Mutating an antibody Fv against a glutaredoxin

The target is a glutaredoxin from Alphaproteobacteria: MPEIEIYTQRGCPFCVRAVALLESKKVPFKEINAPRGTQEREDAIRRSGGSTTVPQVFVGDRCLGGCDDLMSLERQGKLDAALGLGEN

The starting Fv, with each chain numbered sequentially, is: VH: QVQLVQSGAEVKKPGASVKVSCKASGYTFTKYLLHWVRQAPGQGLEWMGETISANVEPTYNEKFKGKATMTRDTSTSTAYMELSSLRSEDTAVYYCTIYLQDDDFPNYWGQGTLVTVSS VL: DIVMTQTPLSLSVTPGQPASISCRSSQSLQMSNGYDYLEWYLQKPGQSPKLLIYKDLSRYSGVPDRFSGSGSGTDFTLKISRVEAEDVGVYYCFQLGLFSSTFGQGTKLEIK

Co-folded model of the target and the binder:
């Protein structure tokens, strides 16, 4: 099962939303602290194809995007599948 | 400097509607988290709901579902909240507040819009 | 919905003395990373509220260091180490949630 990772920063209200949404799905995920100027932020920018903001959410190598992208997927009923849930 | 400028005070009769605007000045927004907050006279702050983008339905406090409709116009950096079927208990100051998706997540509040509902 | 309960609802403080305001949530605010996400606001008379303390109890930019937040889980405290006249107003705690967000009732701080 691909690892779910989220890059965040302290003081980010968008990250609070994204983390809470992932928590509501009861999936294991790894939160990576990525403040400005860190290697972790540079990794998030590279892996997302250039997005400079947090949060950024990944399932394996696939970028799901930021907070509004996750919430859009949830509204469309597509987030569970994107996270690898509901396959049975 | 960034400012949120809200529309002016309104006086309405019971049963009417009102639409409050909240315009960002001094900044072209790409993404922000926006809350609407009300404060009845002599009372505390009450969260009404939020929007995060034009493509995601607003999240409403259950108390205001059916009463409030929150929308955005990204081309003008303006958020709106419409209140329908006004009652005297809807008399309050209505604030917009935002967090920008910038470094440090700056927080700004509008000056408030007084809506008075009286017969 | 998470209920936020502040105590006291009113306090009167001699300038230069400390003040402490409590905020209790009906559910834990702790995220999976172990951090608690809670905000504190000050609304001075006749003004819009202003952010003092946000997320992991950090001071917002420009807030004097006499303000500090502490606590975890369900119990949080805002402390003012030495109250000044400009600190007069109503203090609110605020929890930022996925499906709803909630203010506490407010604590009015006055100078004796």
């Amino acid at each position: 099962m691909p690892e779910i990772e989220i890059y965040t920063q302290r003081g980010c209200p968008f990250c609070v939303r994204a983390v809470a949404l992932l928590e509501s799905k009861k999936v294991p995920f790894k939160e990576i602290n990525a403040p400005r100027g860190t290697q972790e932020r540079e990794d998030a920018i590279r892996r997302s194809g250039g997005s400079t903001t947090v949060p950024q959410v990944f399932v394996g190598d696939r970028c799901l995007g930021g907070c509004d992208d996750l919430m859009s997927l949830e509204r469309q009923g597509k987030l569970d599948a994107a996270l690898g849930l509901g396959e049975n | 400097q960034v400012q949120l400028v809200q529309s002016g005070a309104e006086v309405k009769k019971p049963g009417a509607s009102v639409k409050v605007s909240c315009k960002a000045s001094g900044y072209t927004f790409t993404k922000y988290l926006l809350h609407w907050v009300r404060q009845a006279p002599g009372q505390g702050l009450e969260w009404m709901g939020e929007t995060i983008s034009a493509n995601v339905e607003p999240t409403y406090n259950e108390k205001f579902k059916g009463k409030a409709t929150m929308t955005r116009d990204t081309s003008t950096s303006t958020a709106y909240m419409e209140l329908s079927s006004l009652r005297s208990e809807d008399t309050a100051v209505y604030y917009c507040t935002i967090y920008l998706q910038d470094d440090d997540f700056p927080n700004y509040w509008g000056q408030g819009t007084l809506v008075t509902v009286s017969s | 919905d998470i209920v936020m309960t502040q105590t006291p609802l009113s306090l009167s403080v001699t300038p230069g003395q400390p003040a402490s305001i409590s905020c209790r949530s009906s559910q834990s605010l702790q995220m999976s990373n172990g951090y608690d996400y809670l905000e504190w606001y000050l609304q001075k008379p006749g003004q819009s509220p202003k952010l003092l303390i946000y997320k992991d109890l950090s001071r917002y930019s420009g807030v004097p260091d006499r303000f500090s937040g502490s606590g975890s889980g369900t119990d949080f405290t805002l402390k003012i180490s030495r109250v000044e006249a400009e600190d007069v107003g109503v203090y609110y705690c605020f929890q930022l949630g996925l499906f709803s967000s909630t203010f506490g009732q407010g604590t009015k701080l006055e100078i004796k």

All structures here are computed, as is every verdict on whether a mutation helps, harms or leaves binding alone; nothing is measured.

1. Problem: What do heavy-chain p.Ile52Val and light-chain p.Asp56Glu/p.Leu96Phe do to the starting design, our first parent sequence? Solution: Predicted affinity falls sharply. In the parent, heavy-chain Ile52 lies against target Phe14, Cys67 and Met71, light-chain Asp56 forms a salt bridge with target Arg10, and light-chain Leu96 meets target Pro13 and Arg17. The mutations keep each residue's general character but alter its size. The mutant cannot be placed reliably, so the cause stays open.

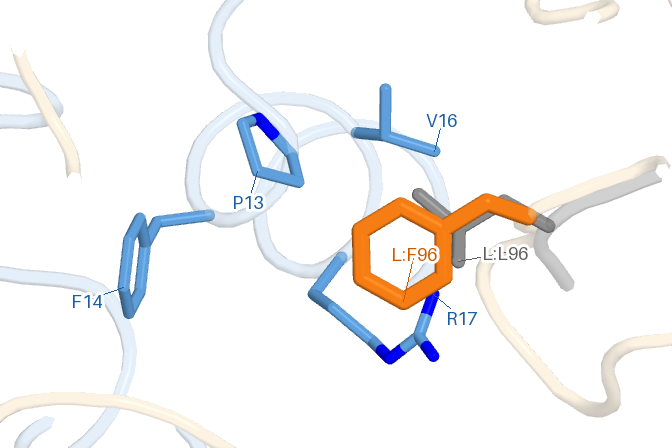
Light-chain p.Leu96Phe near target Pro13, Phe14, Val16 and Arg17, with the old side chain gray, the new one orange and target residues blue. The close-ups each come from a single predicted structure, whose polar contacts are dashed; only those that persist from model to model count as bonds in the text.

2. Problem: How does heavy-chain p.Ile52Leu fare with light-chain p.Tyr54Asn/p.Leu96Phe? Solution: Predicted affinity drops steeply, and no dependable complex emerges. Leucine rebranches the side chain beside target Phe14 and Met71, while framework Tyr54 only grazed target Gly11. Both mutants so far share light-chain Phe96, which may be too bulky beside target Pro13, though it is never tested alone.

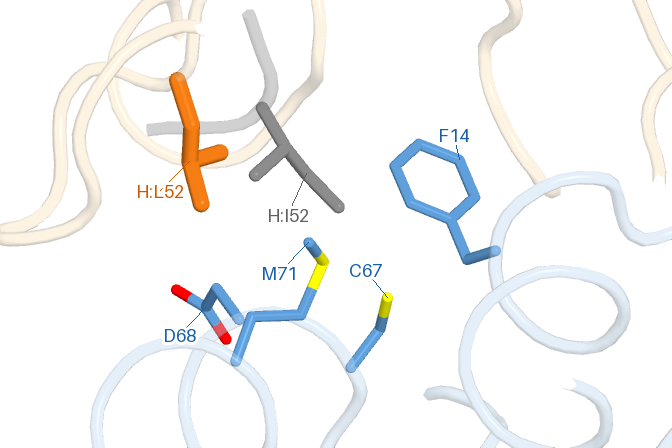
Heavy-chain p.Ile52Leu near target Phe14, Cys67, Asp68 and Met71.

3. Problem: What follows from heavy-chain p.Asn55Asp/p.Gln101Asp with light-chain p.Met31Thr? Solution: A large fall in predicted affinity, with an uncertain binding mode. Heavy-chain Asn55 hardly reached target Arg75, but Gln101 in CDR-H3 touched target Phe14 and Thr53 and hydrogen-bonded to the Val54 backbone. Aspartate may put charge too near Phe14, and threonine may fall short of target Val19 and Ala20, which light-chain Met31 covered.

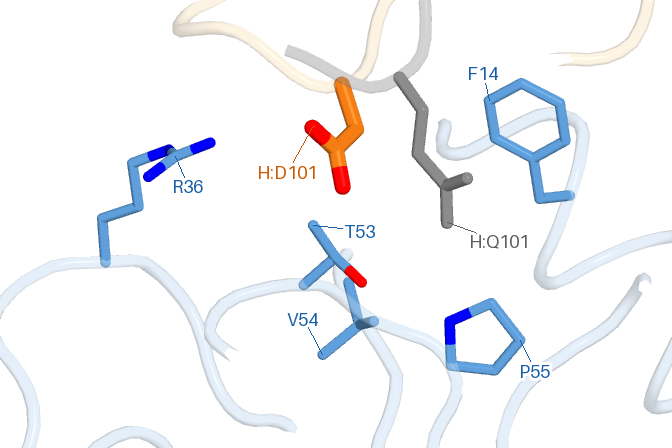
Heavy-chain p.Gln101Asp near target Phe14, Thr53 and Val54.

4. Problem: What about heavy-chain p.Tyr99Asn/p.Asp103Gly with light-chain p.Tyr37Asn? Solution: Predicted affinity ends far below the parent's. The two tyrosines rested on target Pro13 and Val16, respectively, and heavy-chain Asp103 paired with target Arg36. The mutant has no trustworthy structure, but giving up two rings and a salt bridge together is a plausible cause.

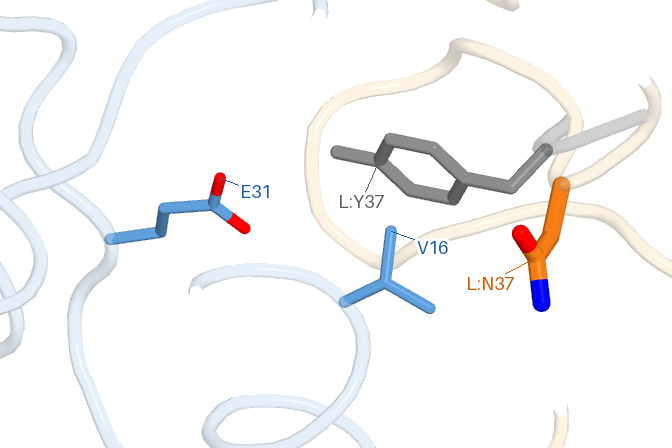
Light-chain p.Tyr37Asn near target Val16 and Glu31.

5. Problem: What happens with heavy-chain p.Ser53Asp and light-chain p.Met31Glu/p.Tyr54Asp? Solution: Predicted affinity declines greatly, and the model settles on no clear arrangement. Heavy-chain Ser53 skimmed target Asp68, light-chain Met31 covered target Val19 and Ala20, near Glu23, and light-chain Tyr54 brushed target Gly11. The first two mutations bring acids toward target acids, so repulsion may contribute.

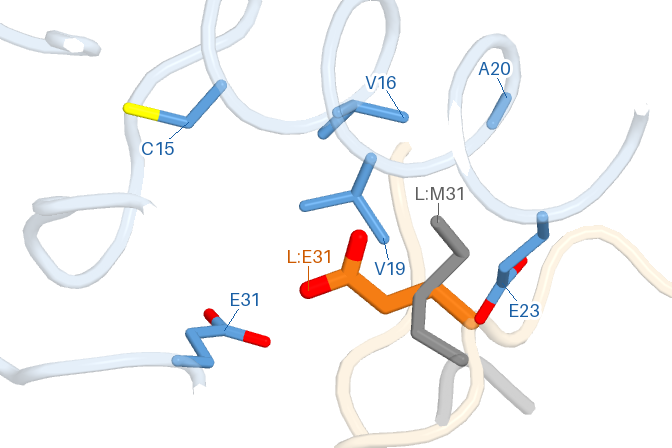
Light-chain p.Met31Glu near target Val19, Ala20 and Glu23.

6. Problem: Do heavy-chain p.Asp104Ser and light-chain p.Leu98Val make a difference? Solution: Predicted affinity holds about level, and the parent stays. Heavy-chain Asp104 scarcely met target Gln9, and serine makes no lasting contact. Light-chain Val98 keeps leucine's contact with target Ala20 but loses Leu21, while heavy-chain Asp103 gains a backbone hydrogen bond to target Gln9. Both mutated positions appear to tolerate some trimming.

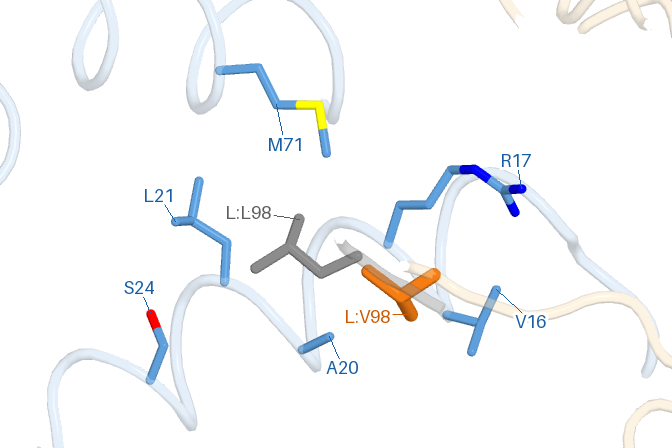
Light-chain p.Leu98Val near target Ala20 and Leu21.

7. Problem: What is the effect of light-chain p.Asp56Arg/p.Ser58Asn in CDR-L2? Solution: Predicted affinity falls. Asp56 had a salt bridge with target Arg10, which Ser58 lightly touched; neither replacement keeps a steady contact. Turning an attractive pair into two positive charges is the likeliest explanation.

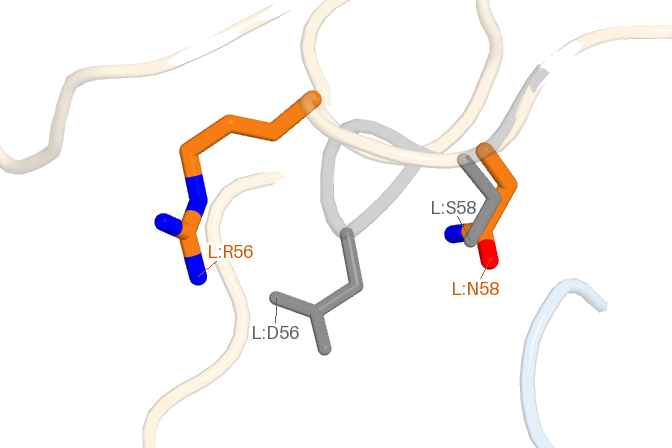
Light-chain p.Asp56Arg/p.Ser58Asn, with no target residue near enough to draw.

8. Problem: Where does heavy-chain p.Lys31Arg/p.Phe105Gln lead? Solution: To much lower predicted affinity and no reliable complex. Lys31 paired with target Asp68, and arginine at least retains its charge. Phe105 spread across target Gln9, Gly11, Cys12, Pro13 and Phe14, so exchanging that ring for a flexible amide looks the more disruptive step.

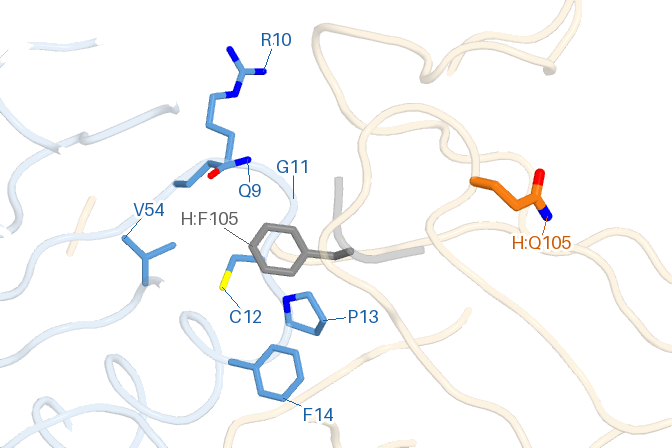
Heavy-chain p.Phe105Gln near target Gln9, Gly11, Cys12, Pro13 and Phe14.

9. Problem: How do heavy-chain p.Leu33Gly and light-chain p.Leu98Arg compare with the parent? Solution: Predicted affinity plunges, and the mutant's placement is unresolved. Glycine removes a side chain that leaned on target Phe14. Arginine brings charge to the nonpolar target Ala20 and Leu21, close to Arg17. Either could be costly.

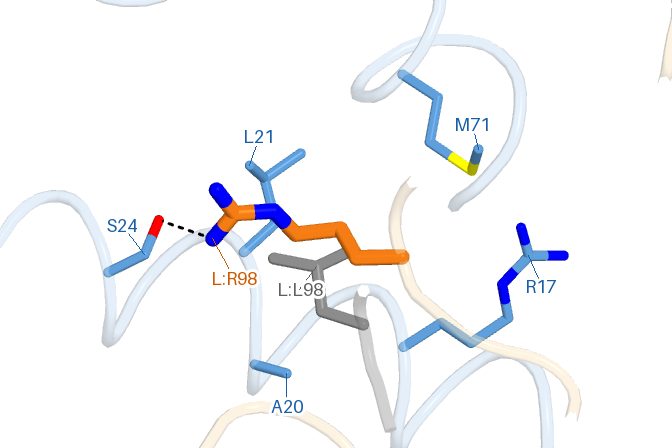
Light-chain p.Leu98Arg near target Arg17, Ala20 and Leu21.

10. Problem: What comes of heavy-chain p.Tyr99Leu with light-chain p.Tyr54His/p.Lys55Tyr? Solution: Predicted affinity falls a long way. Where light-chain Lys55 touched target Arg10 and Gly11, tyrosine hydrogen-bonds to the Gly11 backbone and reaches Val16; light-chain His54 makes no steady contact. Heavy-chain position 99 loses target Pro13, and heavy-chain Gln101 lets go of target Thr53 and Val54. A loosened CDR-H3 may outweigh the gains.

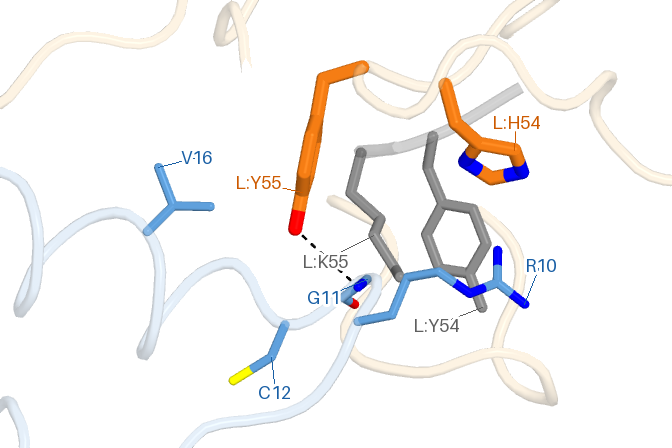
Light-chain p.Tyr54His/p.Lys55Tyr near target Arg10, Gly11 and Val16.

11. Problem: What do heavy-chain p.Gln101Pro and light-chain p.Tyr35Trp/p.Tyr37Arg do? Solution: Predicted affinity rises, and this mutant becomes the parent sequence. Light-chain Tyr35 had no stable contact, whereas the larger tryptophan reaches target Arg10, Gly11 and Val16; light-chain Arg37 only brushes Val16, on which tyrosine had rested. Heavy-chain Pro101 keeps target Phe14 but gives up Thr53 and the Val54 hydrogen bond, and heavy-chain Asp103 adds a salt bridge to target Arg41. Tryptophan's coverage and a stiffer CDR-H3 could both help.

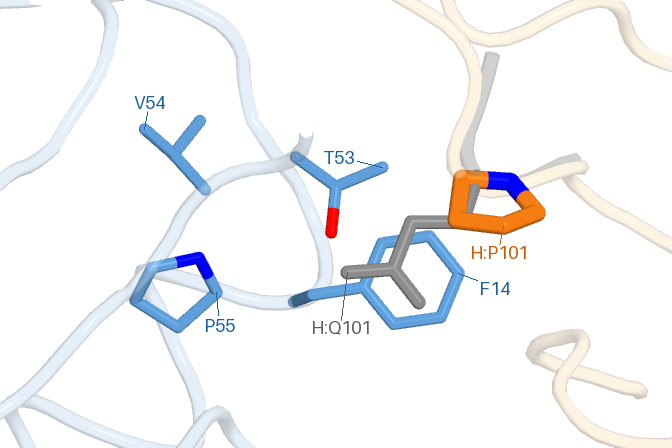
Heavy-chain p.Gln101Pro near target Phe14, Thr53 and Val54.

12. Problem: How does the new parent respond to heavy-chain p.Leu33Thr/p.Glu57Tyr with light-chain p.Asn33Asp? Solution: Its predicted affinity falls sharply. Light-chain Asn33 hydrogen-bonded to target Glu31, and aspartate sets a like charge there instead, probably repelling it. Heavy-chain Thr33 keeps target Phe14 but loses Arg17. Heavy-chain Tyr57 makes fuller contact with target Arg75 than glutamate did, evidently without compensating.

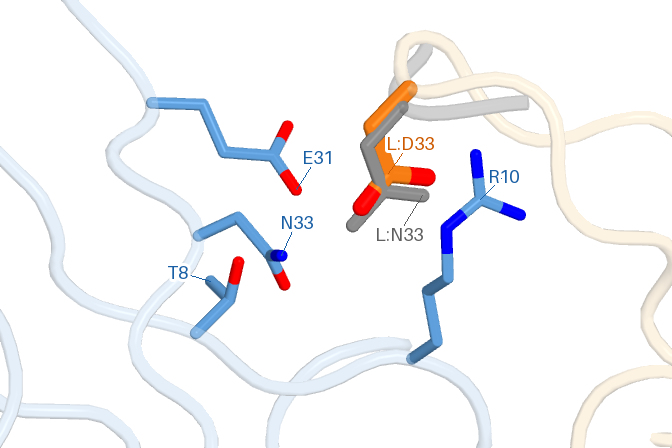
Light-chain p.Asn33Asp near target Thr8, Arg10 and Glu31.

13. Problem: What changes with heavy-chain p.Leu100Tyr and light-chain p.Trp35Phe? Solution: Predicted affinity goes down. Heavy-chain position 100 just skims target Phe14 with either residue. Light-chain Phe35 retains target Gly11 and Val16 but no longer reaches Arg10, suggesting that tryptophan's second ring is useful.

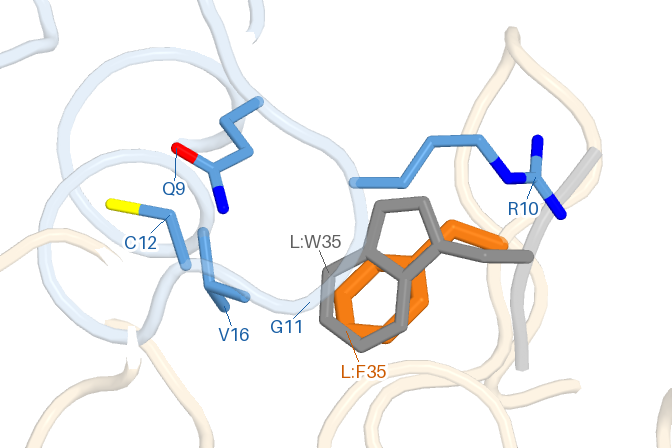
Light-chain p.Trp35Phe near target Arg10, Gly11 and Val16.

14. Problem: What does light-chain p.Tyr54Lys/p.Lys55His bring? Solution: A rise in predicted affinity, so both mutations are carried forward. Position 54 has no persistent contact before or after. Lys55 touched only target Gly11, while histidine also meets Cys12, Pro13 and Val16. A shorter, largely neutral side chain may suit this uncharged patch. Heavy-chain Thr59 also gains a hydrogen bond to target Arg75.

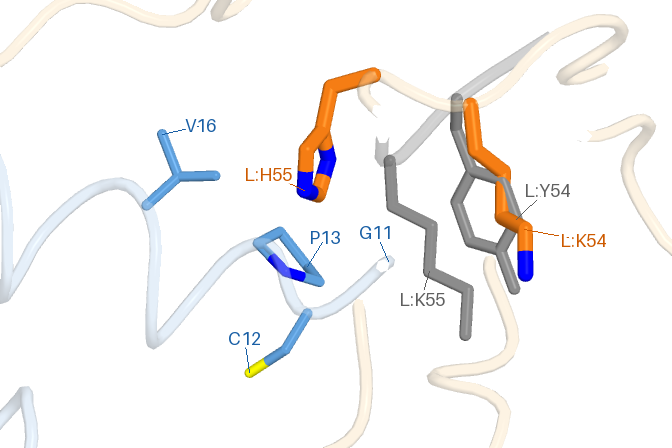
Light-chain p.Tyr54Lys/p.Lys55His near target Gly11, Cys12, Pro13 and Val16.

15. Problem: How does heavy-chain p.His35Trp perform with light-chain p.Met31Leu/p.His55Thr? Solution: Predicted affinity climbs, making this the parent sequence. Light-chain Leu31 keeps methionine's contacts with target Val16, Val19 and Ala20 and adds Glu23, consistent with a good fit along this helix. Yet light-chain Thr55 retains only Val16, and heavy-chain Trp35 loses histidine's faint touch on target Arg17. The contacts explain the gain only in part, and show that broad contact from light-chain position 55 is dispensable.

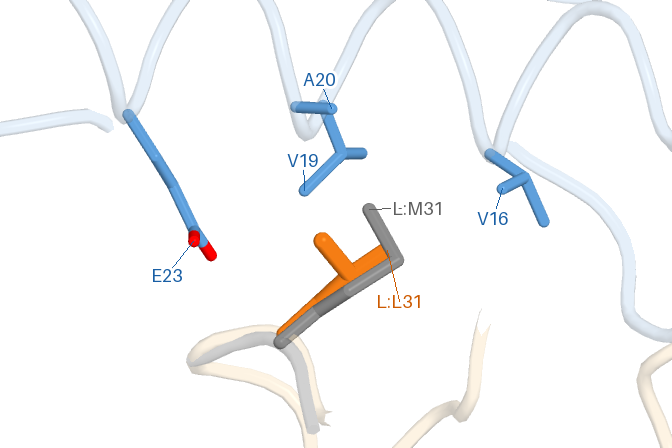
Light-chain p.Met31Leu near target Val16, Val19, Ala20 and Glu23.

16. Problem: What results from heavy-chain p.Ser53Pro/p.Asp103Glu/p.Phe105Pro? Solution: Predicted affinity falls. Pro53 meets target Asp68 as serine did, and the longer Glu103 keeps the salt bridge to target Arg36 while adding one to Arg41. Pro105, however, holds only target Pro13 and Phe14, surrendering Gln9, Gly11, Cys12 and Val54. That lost coverage probably outweighs the extra ion pair.

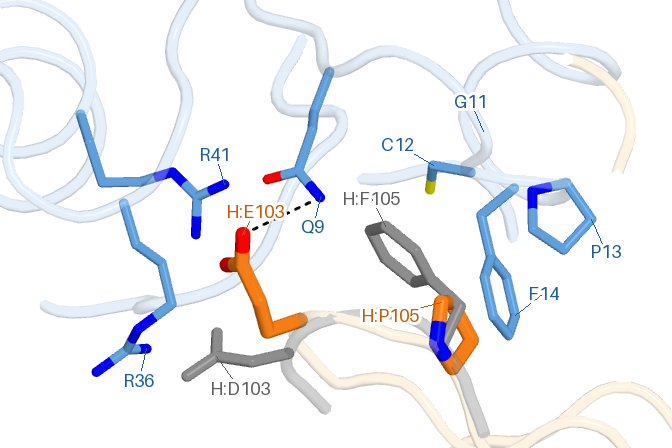
Heavy-chain p.Asp103Glu/p.Phe105Pro near target Pro13, Phe14, Arg36 and Arg41.

17. Problem: What of heavy-chain p.Tyr99Phe/p.Phe105Tyr with light-chain p.Asp56Glu? Solution: Predicted affinity is lower than the parent's. Heavy-chain Phe99 preserves contact with target Pro13 and Phe14, and Tyr105 loses only target Val54. Light-chain Glu56 still touches target Arg10 but trades a backbone hydrogen bond there for a bond to the Gly11 backbone. These modest shifts identify no clear cause.

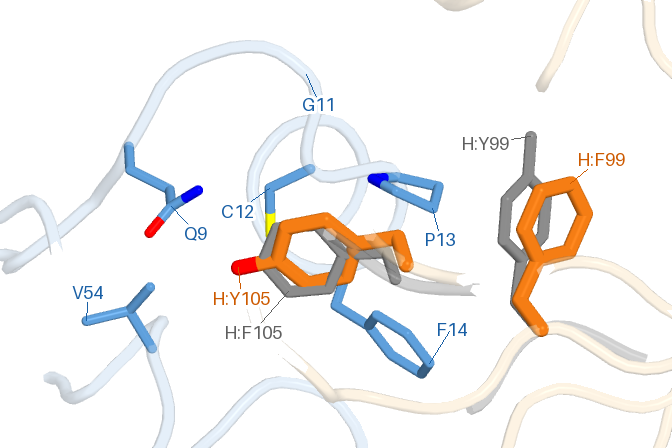
Heavy-chain p.Tyr99Phe/p.Phe105Tyr near target Pro13, Phe14 and Val54.

18. Problem: What is the outcome of heavy-chain p.Asp104Tyr/p.Phe105Glu with light-chain p.Gly97Leu? Solution: Predicted affinity drops heavily. None of the new residues keeps a steady contact. Heavy-chain Asp104 was marginal, but Phe105 covered the target's Gly11 to Phe14 stretch, and light-chain Gly97 hydrogen-bonded through its backbone to target Arg17. Glutamate probably suits that largely nonpolar stretch poorly, and leucine may crowd glycine's place.

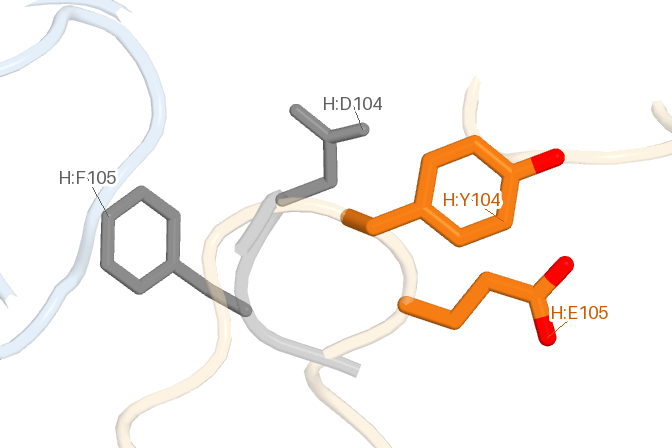
Heavy-chain p.Asp104Tyr/p.Phe105Glu, with no target residue within drawing range.

The best design is mutant 15, with predicted affinity far above the start and a confidently modelled interface. It carries heavy-chain p.His35Trp/p.Gln101Pro and light-chain p.Met31Leu/p.Tyr35Trp/p.Tyr37Arg/p.Tyr54Lys/p.Lys55Thr.

Its sequence is: VH: QVQLVQSGAEVKKPGASVKVSCKASGYTFTKYLLWWVRQAPGQGLEWMGETISANVEPTYNEKFKGKATMTRDTSTSTAYMELSSLRSEDTAVYYCTIYLPDDDFPNYWGQGTLVTVSS VL: DIVMTQTPLSLSVTPGQPASISCRSSQSLQLSNGWDRLEWYLQKPGQSPKLLIKTDLSRYSGVPDRFSGSGSGTDFTLKISRVEAEDVGVYYCFQLGLFSSTFGQGTKLEIK

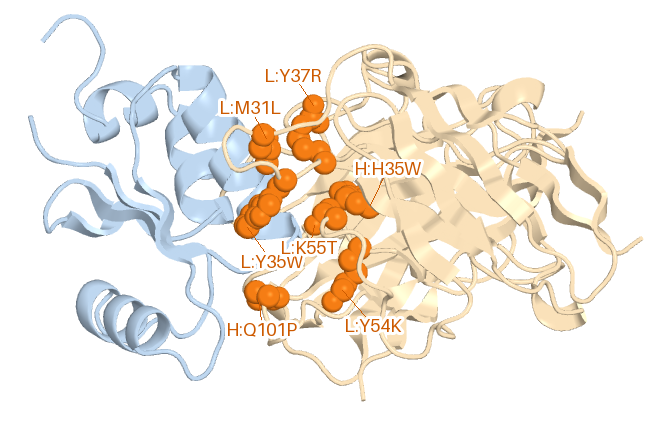
The final complex, with the target pale blue, the binder pale orange and side chains that differ from the start as orange spheres.

What does this target want? Since mutations came in groups, single-position lessons remain inferences. The predictions favor nonpolar cover around target Pro13 and Phe14, supplied by heavy-chain Phe105, Tyr99, Leu33 and Pro101 and light-chain Leu96. Along the same helix, they favor light-chain Leu31 over target Val16, Val19 and Ala20, and leucine or valine at light-chain 98. Light-chain 35 appears best as tryptophan, spanning target Arg10 and Val16, with small, neutral threonine serving at light-chain 55.

Around this core, the predictions favor matched polar partners: heavy-chain Lys31 for target Asp68 and Asp69, heavy-chain Glu50 and the light-chain Gly97 backbone for target Arg17, heavy-chain Asp103 for target Arg36, light-chain Asp56 beside target Arg10, and neutral light-chain Asn33 for target Glu31. They disfavor acids facing target Glu23, Glu31 or Asp68, arginine near target Arg10 or Arg17, extra bulk at light-chain 96 and 97, and replacing heavy-chain Phe105, which lowers predicted affinity in every combination tried.